# Reading an antibody interface with a Ralstonia ferredoxin

Our target is the ferredoxin component of the naphthalene 1,2-dioxygenase/salicylate 5-hydroxylase systems of Ralstonia sp.

Target sequence: MTQNWIDAACLDDIPEGDVVGVKVNGKEIALYEVEGEIYATDNLCTHGAARMSDGFLEGREIECPLHQGRFDVCTGKALCTPLTKDIKTYPVKIENMRVMLKME

Its site spans helical D54, strand residues F56, E58, E61, E63, Q68 and R70, and loop residues H47, P65, L66, H67, T81, P82 and L83. The binder is an antibody Fv, numbered sequentially along each chain. Its residues are marked VH or VL; unmarked residues are the target's.

Starting design: VH: EVQLVQSGAEVKKPGSSVKVSCKASGGTFKKYINSWVRQAPGQGLEWMGGIYPLFGITNYAQKFQGRVTITADESTSTAYMELSSLRSEDTAVYYCARIERYPKKDSISWGQGTLVTVSS VL: NFMLTQPHSVSESPGKTVTISCTRSSGDIGGNYVYWYQQRPGSAPTTVIYRNDKRPSGVPDRFSGSIDSSSNSASLTISGLKTEDEADYYCQSLDSDLLQEVFGGGTKLTVL

Every structure and binding outcome here is computed, and none comes from experiment. Each step is compared with the working design, the best so far.

## Step 1: VH K104T

VH K104, in CDR-H3, only grazes E58. Does a threonine here make binding worse?

Result: No, predicted binding is comparable, and the swap is dropped. Threonine makes no lasting contact, suggesting the lysine adds little in this pose.

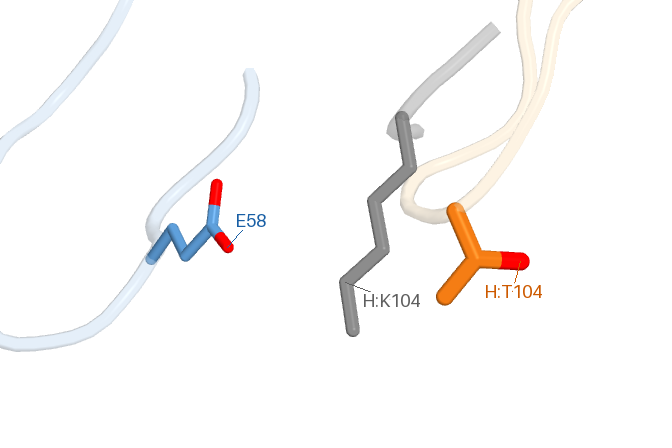
VH K104T near E58, with the old side chain gray, the new one orange and target residues blue. These views use one predicted model apiece and draw its polar contacts as dashes; the discussion ignores those that don't recur across predictions.

## Step 2: VL G31S/P56A

VL G31 in CDR-L1 brushes C80, while VL P56 in CDR-L2 has no stable contact. How do these swaps affect recognition?

Result: Modelled recognition is essentially unchanged, and neither is kept. The serine hydrogen-bonds to T81, perhaps merely replacing a bond to water.

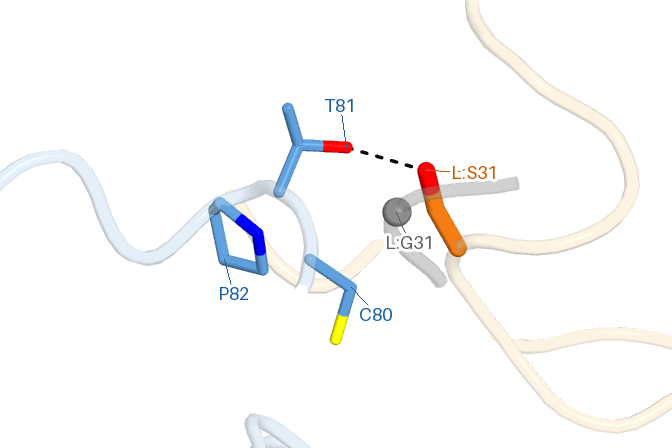
VL G31S beside C80, T81 and P82.

## Step 3: VH K31S

VH K31 in CDR-H1 rests against D54 and hydrogen-bonds to its backbone. Is serine harmful or helpful?

Result: Neither; the prediction is roughly neutral, though the pose is too uncertain to explain why. Lysine stays.

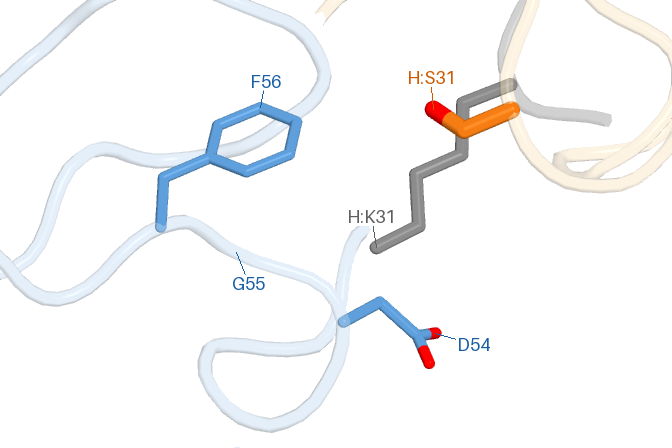
VH K31S beside D54, G55 and F56.

## Step 4: VH K31Y

Is it a downgrade to replace that same lysine on D54 with tyrosine?

Result: No, a predicted lateral move, which is not adopted. In a shifted pose, tyrosine meets A50, D54 and P65 and hydrogen-bonds to D54 and the R51 backbone. VH R101 loses its E63 salt bridge and F56 contact, so gains and losses may cancel.

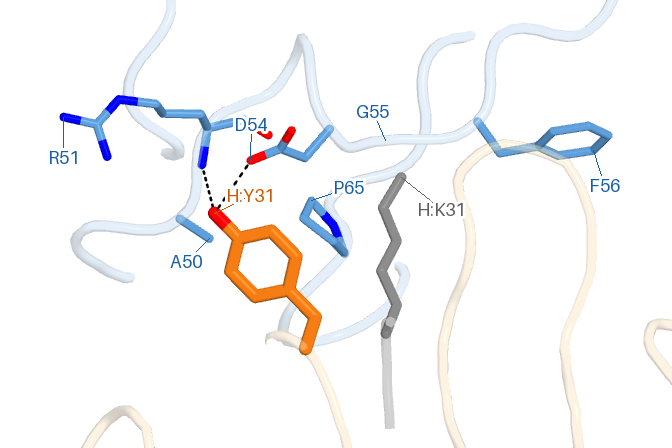
VH K31Y among A50, R51, D54 and P65.

## Step 5: VH P103G/VL G31S

VH P103 in CDR-H3 lies against F56, and VL G31 skims C80. Does this variant bind worse than the working design?

Result: No, they are computed to be comparable, so nothing carries forward. Glycine nearly loses F56 and the VH R101 salt bridge breaks, possibly offset by new hydrogen bonds, including the serine's to T81.

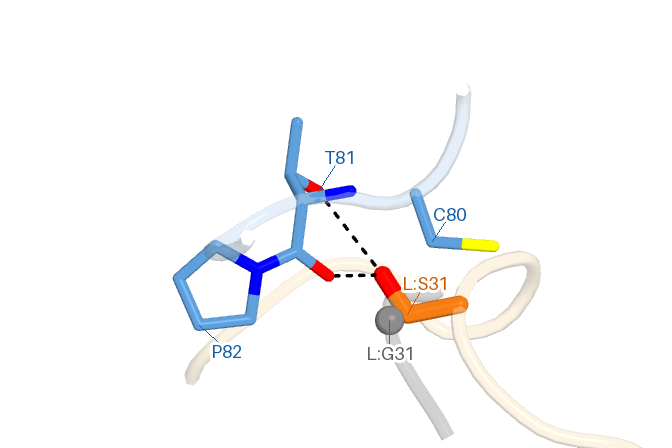
VL G31S with C80, T81 and P82.

## Step 6: VL G31F

VL G31 offers C80 only a glancing touch. What does phenylalanine do to recognition?

Result: Predicted recognition improves, and this becomes the working design. The ring scarcely reaches Q68 and C80, so contacts do not explain the gain.

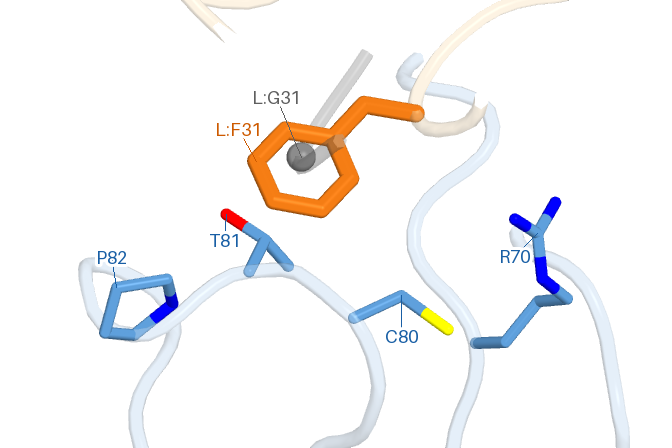
VL G31F near R70, C80, T81 and P82.

## Step 7: VH K30R/VL G30R

VH K30 has no regular partner, and VL G30 grazes R70. Do two arginines harm or help the complex?

Result: They are predicted to harm it and are discarded. No reliable pose emerges, leaving the cause open.

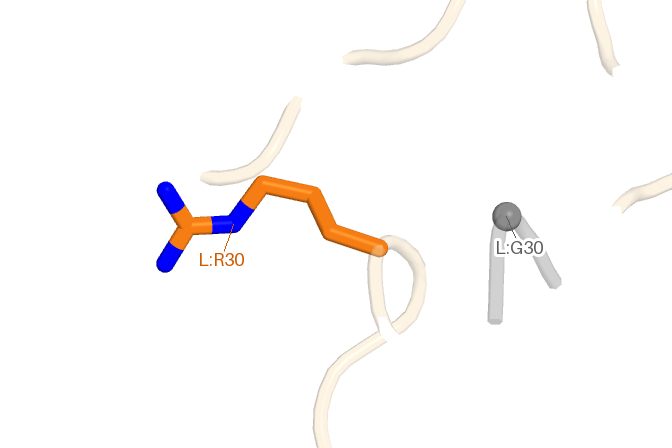
VL G30R, with no target residue close enough to draw.

## Step 8: VL L99S

VL L99 in CDR-L3 nestles against L66 and H67. Should serine count as a downgrade?

Result: Yes, a large predicted downgrade, with no dependable pose; leucine stays. A small polar side chain probably cannot replace its hydrophobic cover over L66.

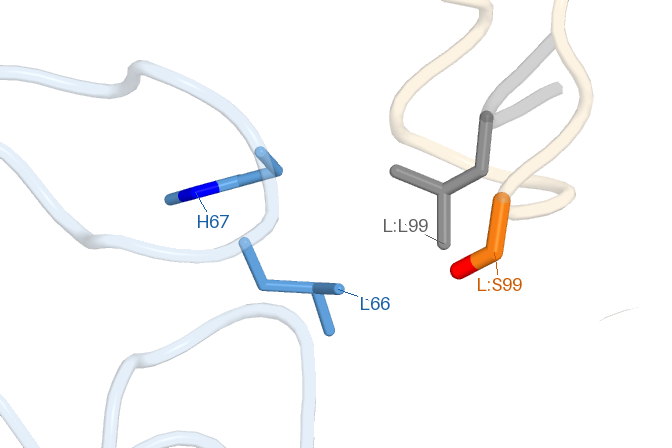
VL L99S beside L66 and H67.

## Step 9: VH R101N/VL L99G

VH R101 contacts F56 and forms a salt bridge with E63, while VL L99 covers L66 and H67. Is this variant worse at binding?

Result: Yes, far worse in the prediction, and it is rejected. The pose is unresolved. Losing the leucine may suffice, so we cannot assign the arginine's share.

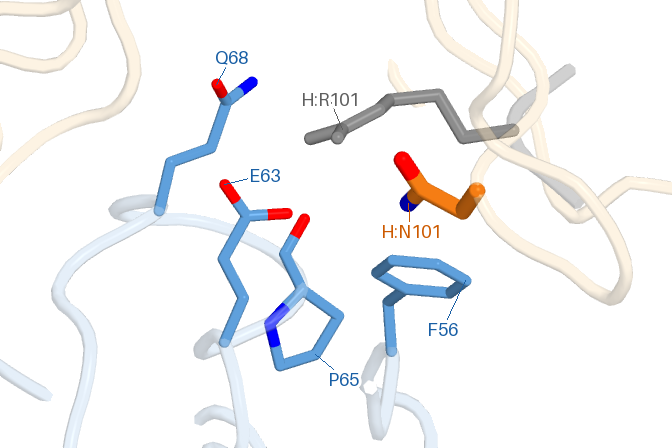
VH R101N among F56, E63, P65 and Q68.

## Step 10: VH K30R/Y102G/P103F/VL F31G

VH K30 lacks a steady contact, VH Y102 and P103 only brush F56 at this point, and VL F31 skims Q68 and C80. How does recognition respond to these swaps?

Result: Modelled recognition improves, and all four carry forward, undoing step 6. The pose shifts, and VH F103 lies against F56, E58, E61, E63 and R70, while the other new residues touch little or nothing. VH R101 gains hydrogen bonds to the P65 and L66 backbones.

The ring plausibly suits a surface formed by F56 and the carbon stems of charged side chains, with the adjacent glycine giving it room. No swap is tested alone, however.

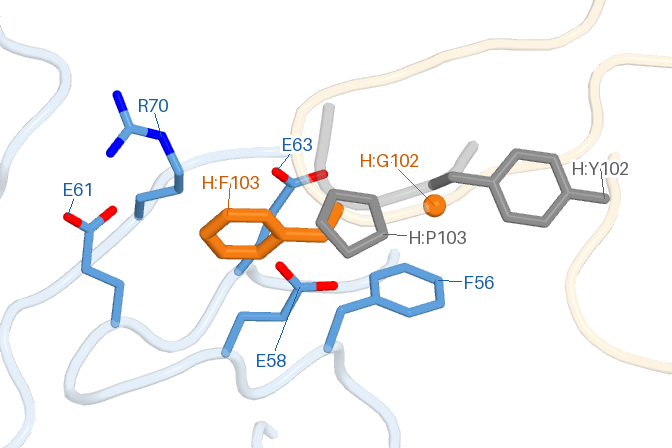
VH P103F/Y102G against F56, E58, E61, E63 and R70, with the old binder laid onto the new pose.

## Step 11: VH F103G/K104G/I108T/VL Y33F

VH F103 covers the F56 patch, VH K104 touches R70 and bonds through its backbone to E63, and VH I108 has no stable contact. VL Y33 meets Q68 and L83. Are these swaps harmful or helpful?

Result: Very harmful, by prediction, and none is kept. The pose moves and both glycines merely graze E58, while VL F33 contacts Q68 and R70. Losing the VH ring is a likely contributor.

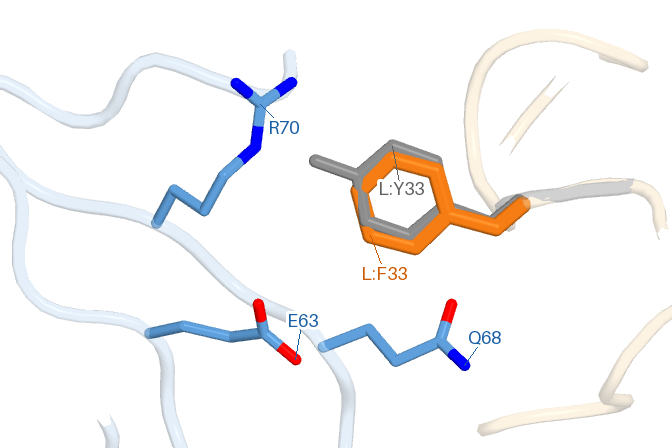
VL Y33F near E63, Q68 and R70, with the old binder laid onto the new pose.

## Step 12: VH F55L/VL Y33F

VH F55 in CDR-H2 sits on P65 and L66, and VL Y33 on Q68 and L83. Is this pair a downgrade?

Result: No, a predicted upgrade, and both are kept. Each retains its partners, the leucine adds D54, and VH Y52 gains packing and a hydrogen bond at P65. The smaller leucine may let the loop settle closer, though either swap could be responsible.

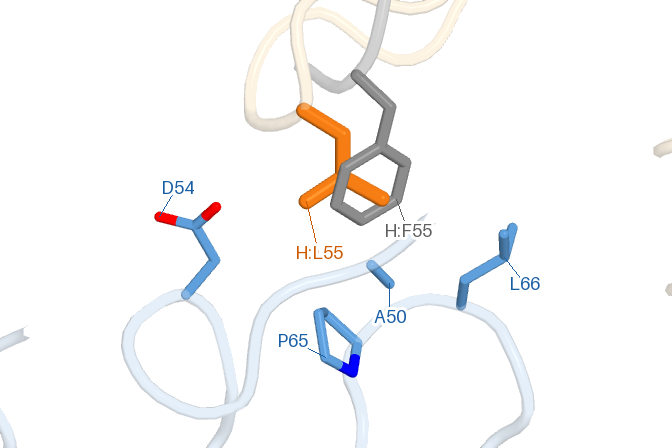
VH F55L among A50, D54, P65 and L66.

## Step 13: VH L55N/G102N/F103H/VL L99E

VH L55 contacts D54, P65 and L66, VH G102 brushes F56 and E63, and VH F103 spans the strands. VL L99 now meets A49 and L66. Does this variant bind worse?

Result: Yes, predicted binding is far worse, with no trustworthy pose, and the set is dropped. Making three hydrophobic contacts polar probably costs too much packing.

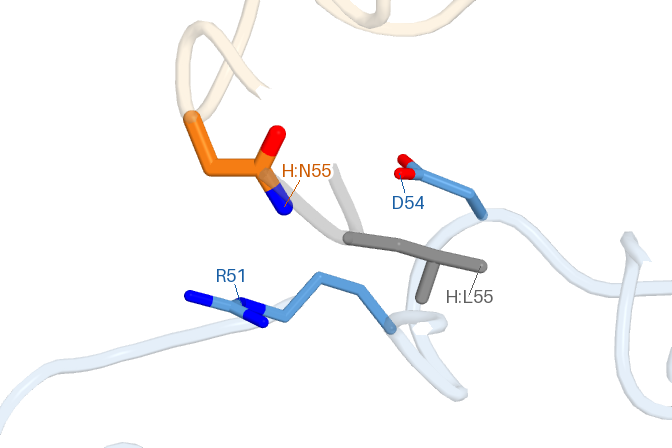
VH L55N near R51 and D54, with the old binder laid onto the new pose.

## Step 14: VH Y52L/VL G30M/F33H/Y35H

VH Y52 lies on P65 and L66, bonding to the P65 backbone. VL G30 pairs backbones with L83, VL F33 touches Q68 and L83, and VL Y35 hydrogen-bonds to Q68. What happens to recognition?

Result: It suffers greatly in the model, and the working design stands. The pose is uncertain, but replacing three aromatic residues plausibly disrupts both packing and hydrogen bonds.

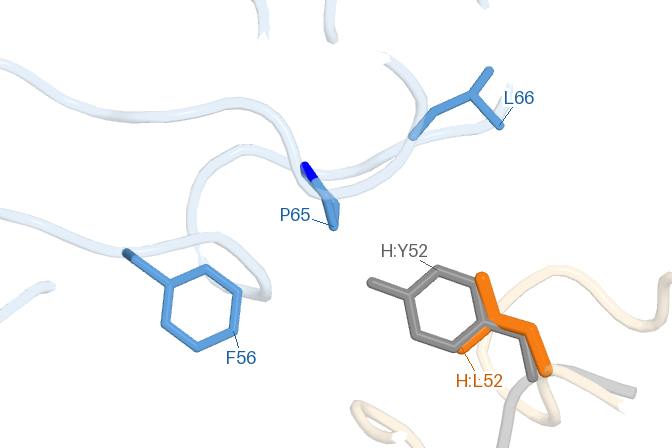
VH Y52L beside F56, P65 and L66.

## Step 15: VH L54A/VL G30R

VH L54 leans on D54, and VL G30 has its backbone bond to L83. Do these swaps harm or help?

Result: They help slightly in the prediction, and both carry forward. Alanine lets go of D54, while VH K31 gains a bond to the D54 backbone. Arginine keeps the L83 bond and adds packing there. It also appeared in unfavorable step 7, so its value may depend on pose and accompanying swaps.

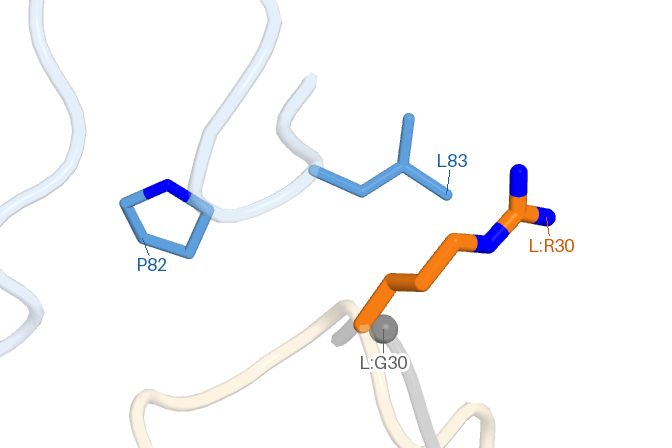
VL G30R beside P82 and L83.

## Step 16: VL S96P

VL S96 in CDR-L3 touches H67. Should proline be considered a downgrade?

Result: No, essentially a lateral move as computed, and serine stays. Proline adds H47 and L66, but VH R101 loses its bonds to the target backbone and VL L99 leaves L66, probably an even trade.

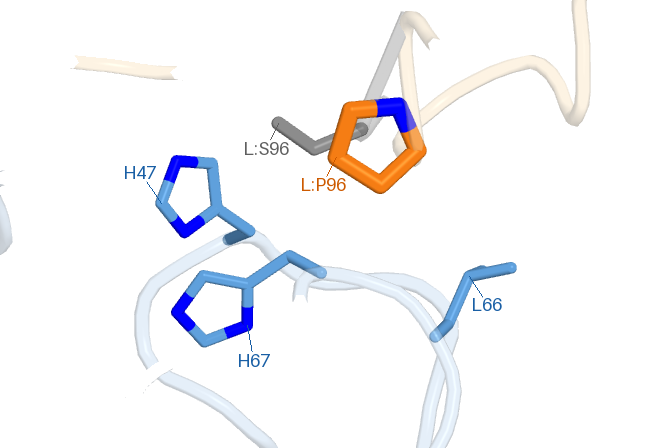
VL S96P among H47, L66 and H67.

## Step 17: VH G102L/F103P

VH G102 skims F56 and E63, beside VH F103 on the strands. Is this variant a poorer binder?

Result: Yes, it is predicted to be far poorer, with no settled pose, and is rejected. Removing the ring while stiffening the loop likely spoils the fit.

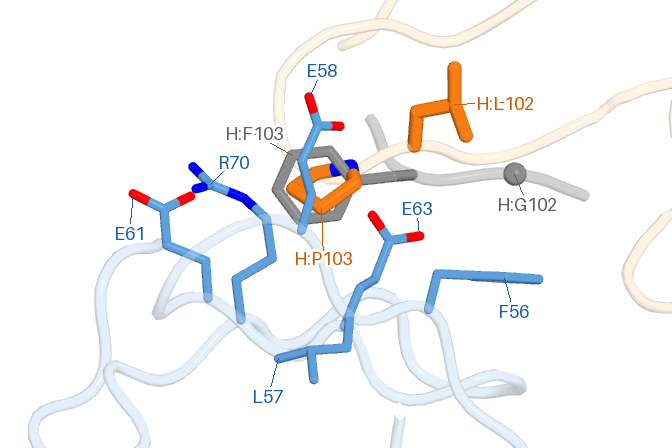
VH G102L/F103P near F56, E58, E61, E63 and R70.

## What the target asks of a binder

The best design comes from step 15 and carries VH K30R/L54A/F55L/Y102G/P103F and VL G30R/Y33F. It is predicted to bind far better than the start, with a confidently modelled interface.

Final design: VH: EVQLVQSGAEVKKPGSSVKVSCKASGGTFRKYINSWVRQAPGQGLEWMGGIYPALGITNYAQKFQGRVTITADESTSTAYMELSSLRSEDTAVYYCARIERGFKKDSISWGQGTLVTVSS VL: NFMLTQPHSVSESPGKTVTISCTRSSGDIRGNFVYWYQQRPGSAPTTVIYRNDKRPSGVPDRFSGSIDSSSNSASLTISGLKTEDEADYYCQSLDSDLLQEVFGGGTKLTVL

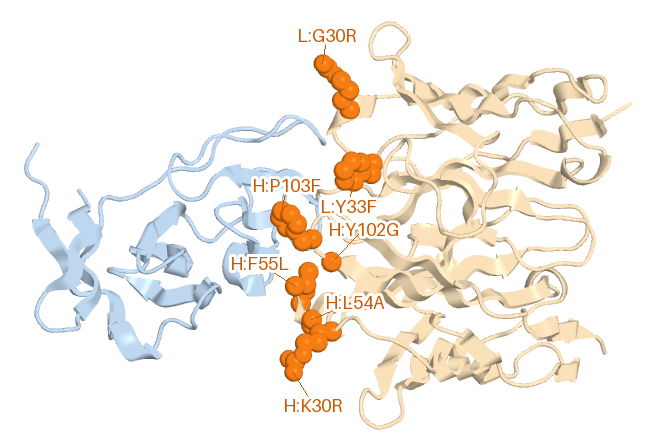
The final complex, target pale blue and binder pale orange, with side chains that differ from the start as orange spheres.

The predictions favor hydrophobic cover around P65 and L66, supplied by VH Y52, VH L55 and VL L99, the last having the clearest single-swap support. On the F56 strand surface they favor phenylalanine at VH 103 beside glycine at VH 102, although that evidence comes from combined swaps.

Around these patches, the favored design has VH R101 bonding to the P65 and L66 backbones, VL F33 and Y35 meeting Q68, VL R51 pairing with E63, and VL R30 holding L83.

The predictions argue against small or polar residues at VL 99, and against combinations that remove VH F103 or several aromatic contacts at once. Extra contacts bring no clear predicted benefit when they merely displace existing ones, as with VH K31Y and VL S96P.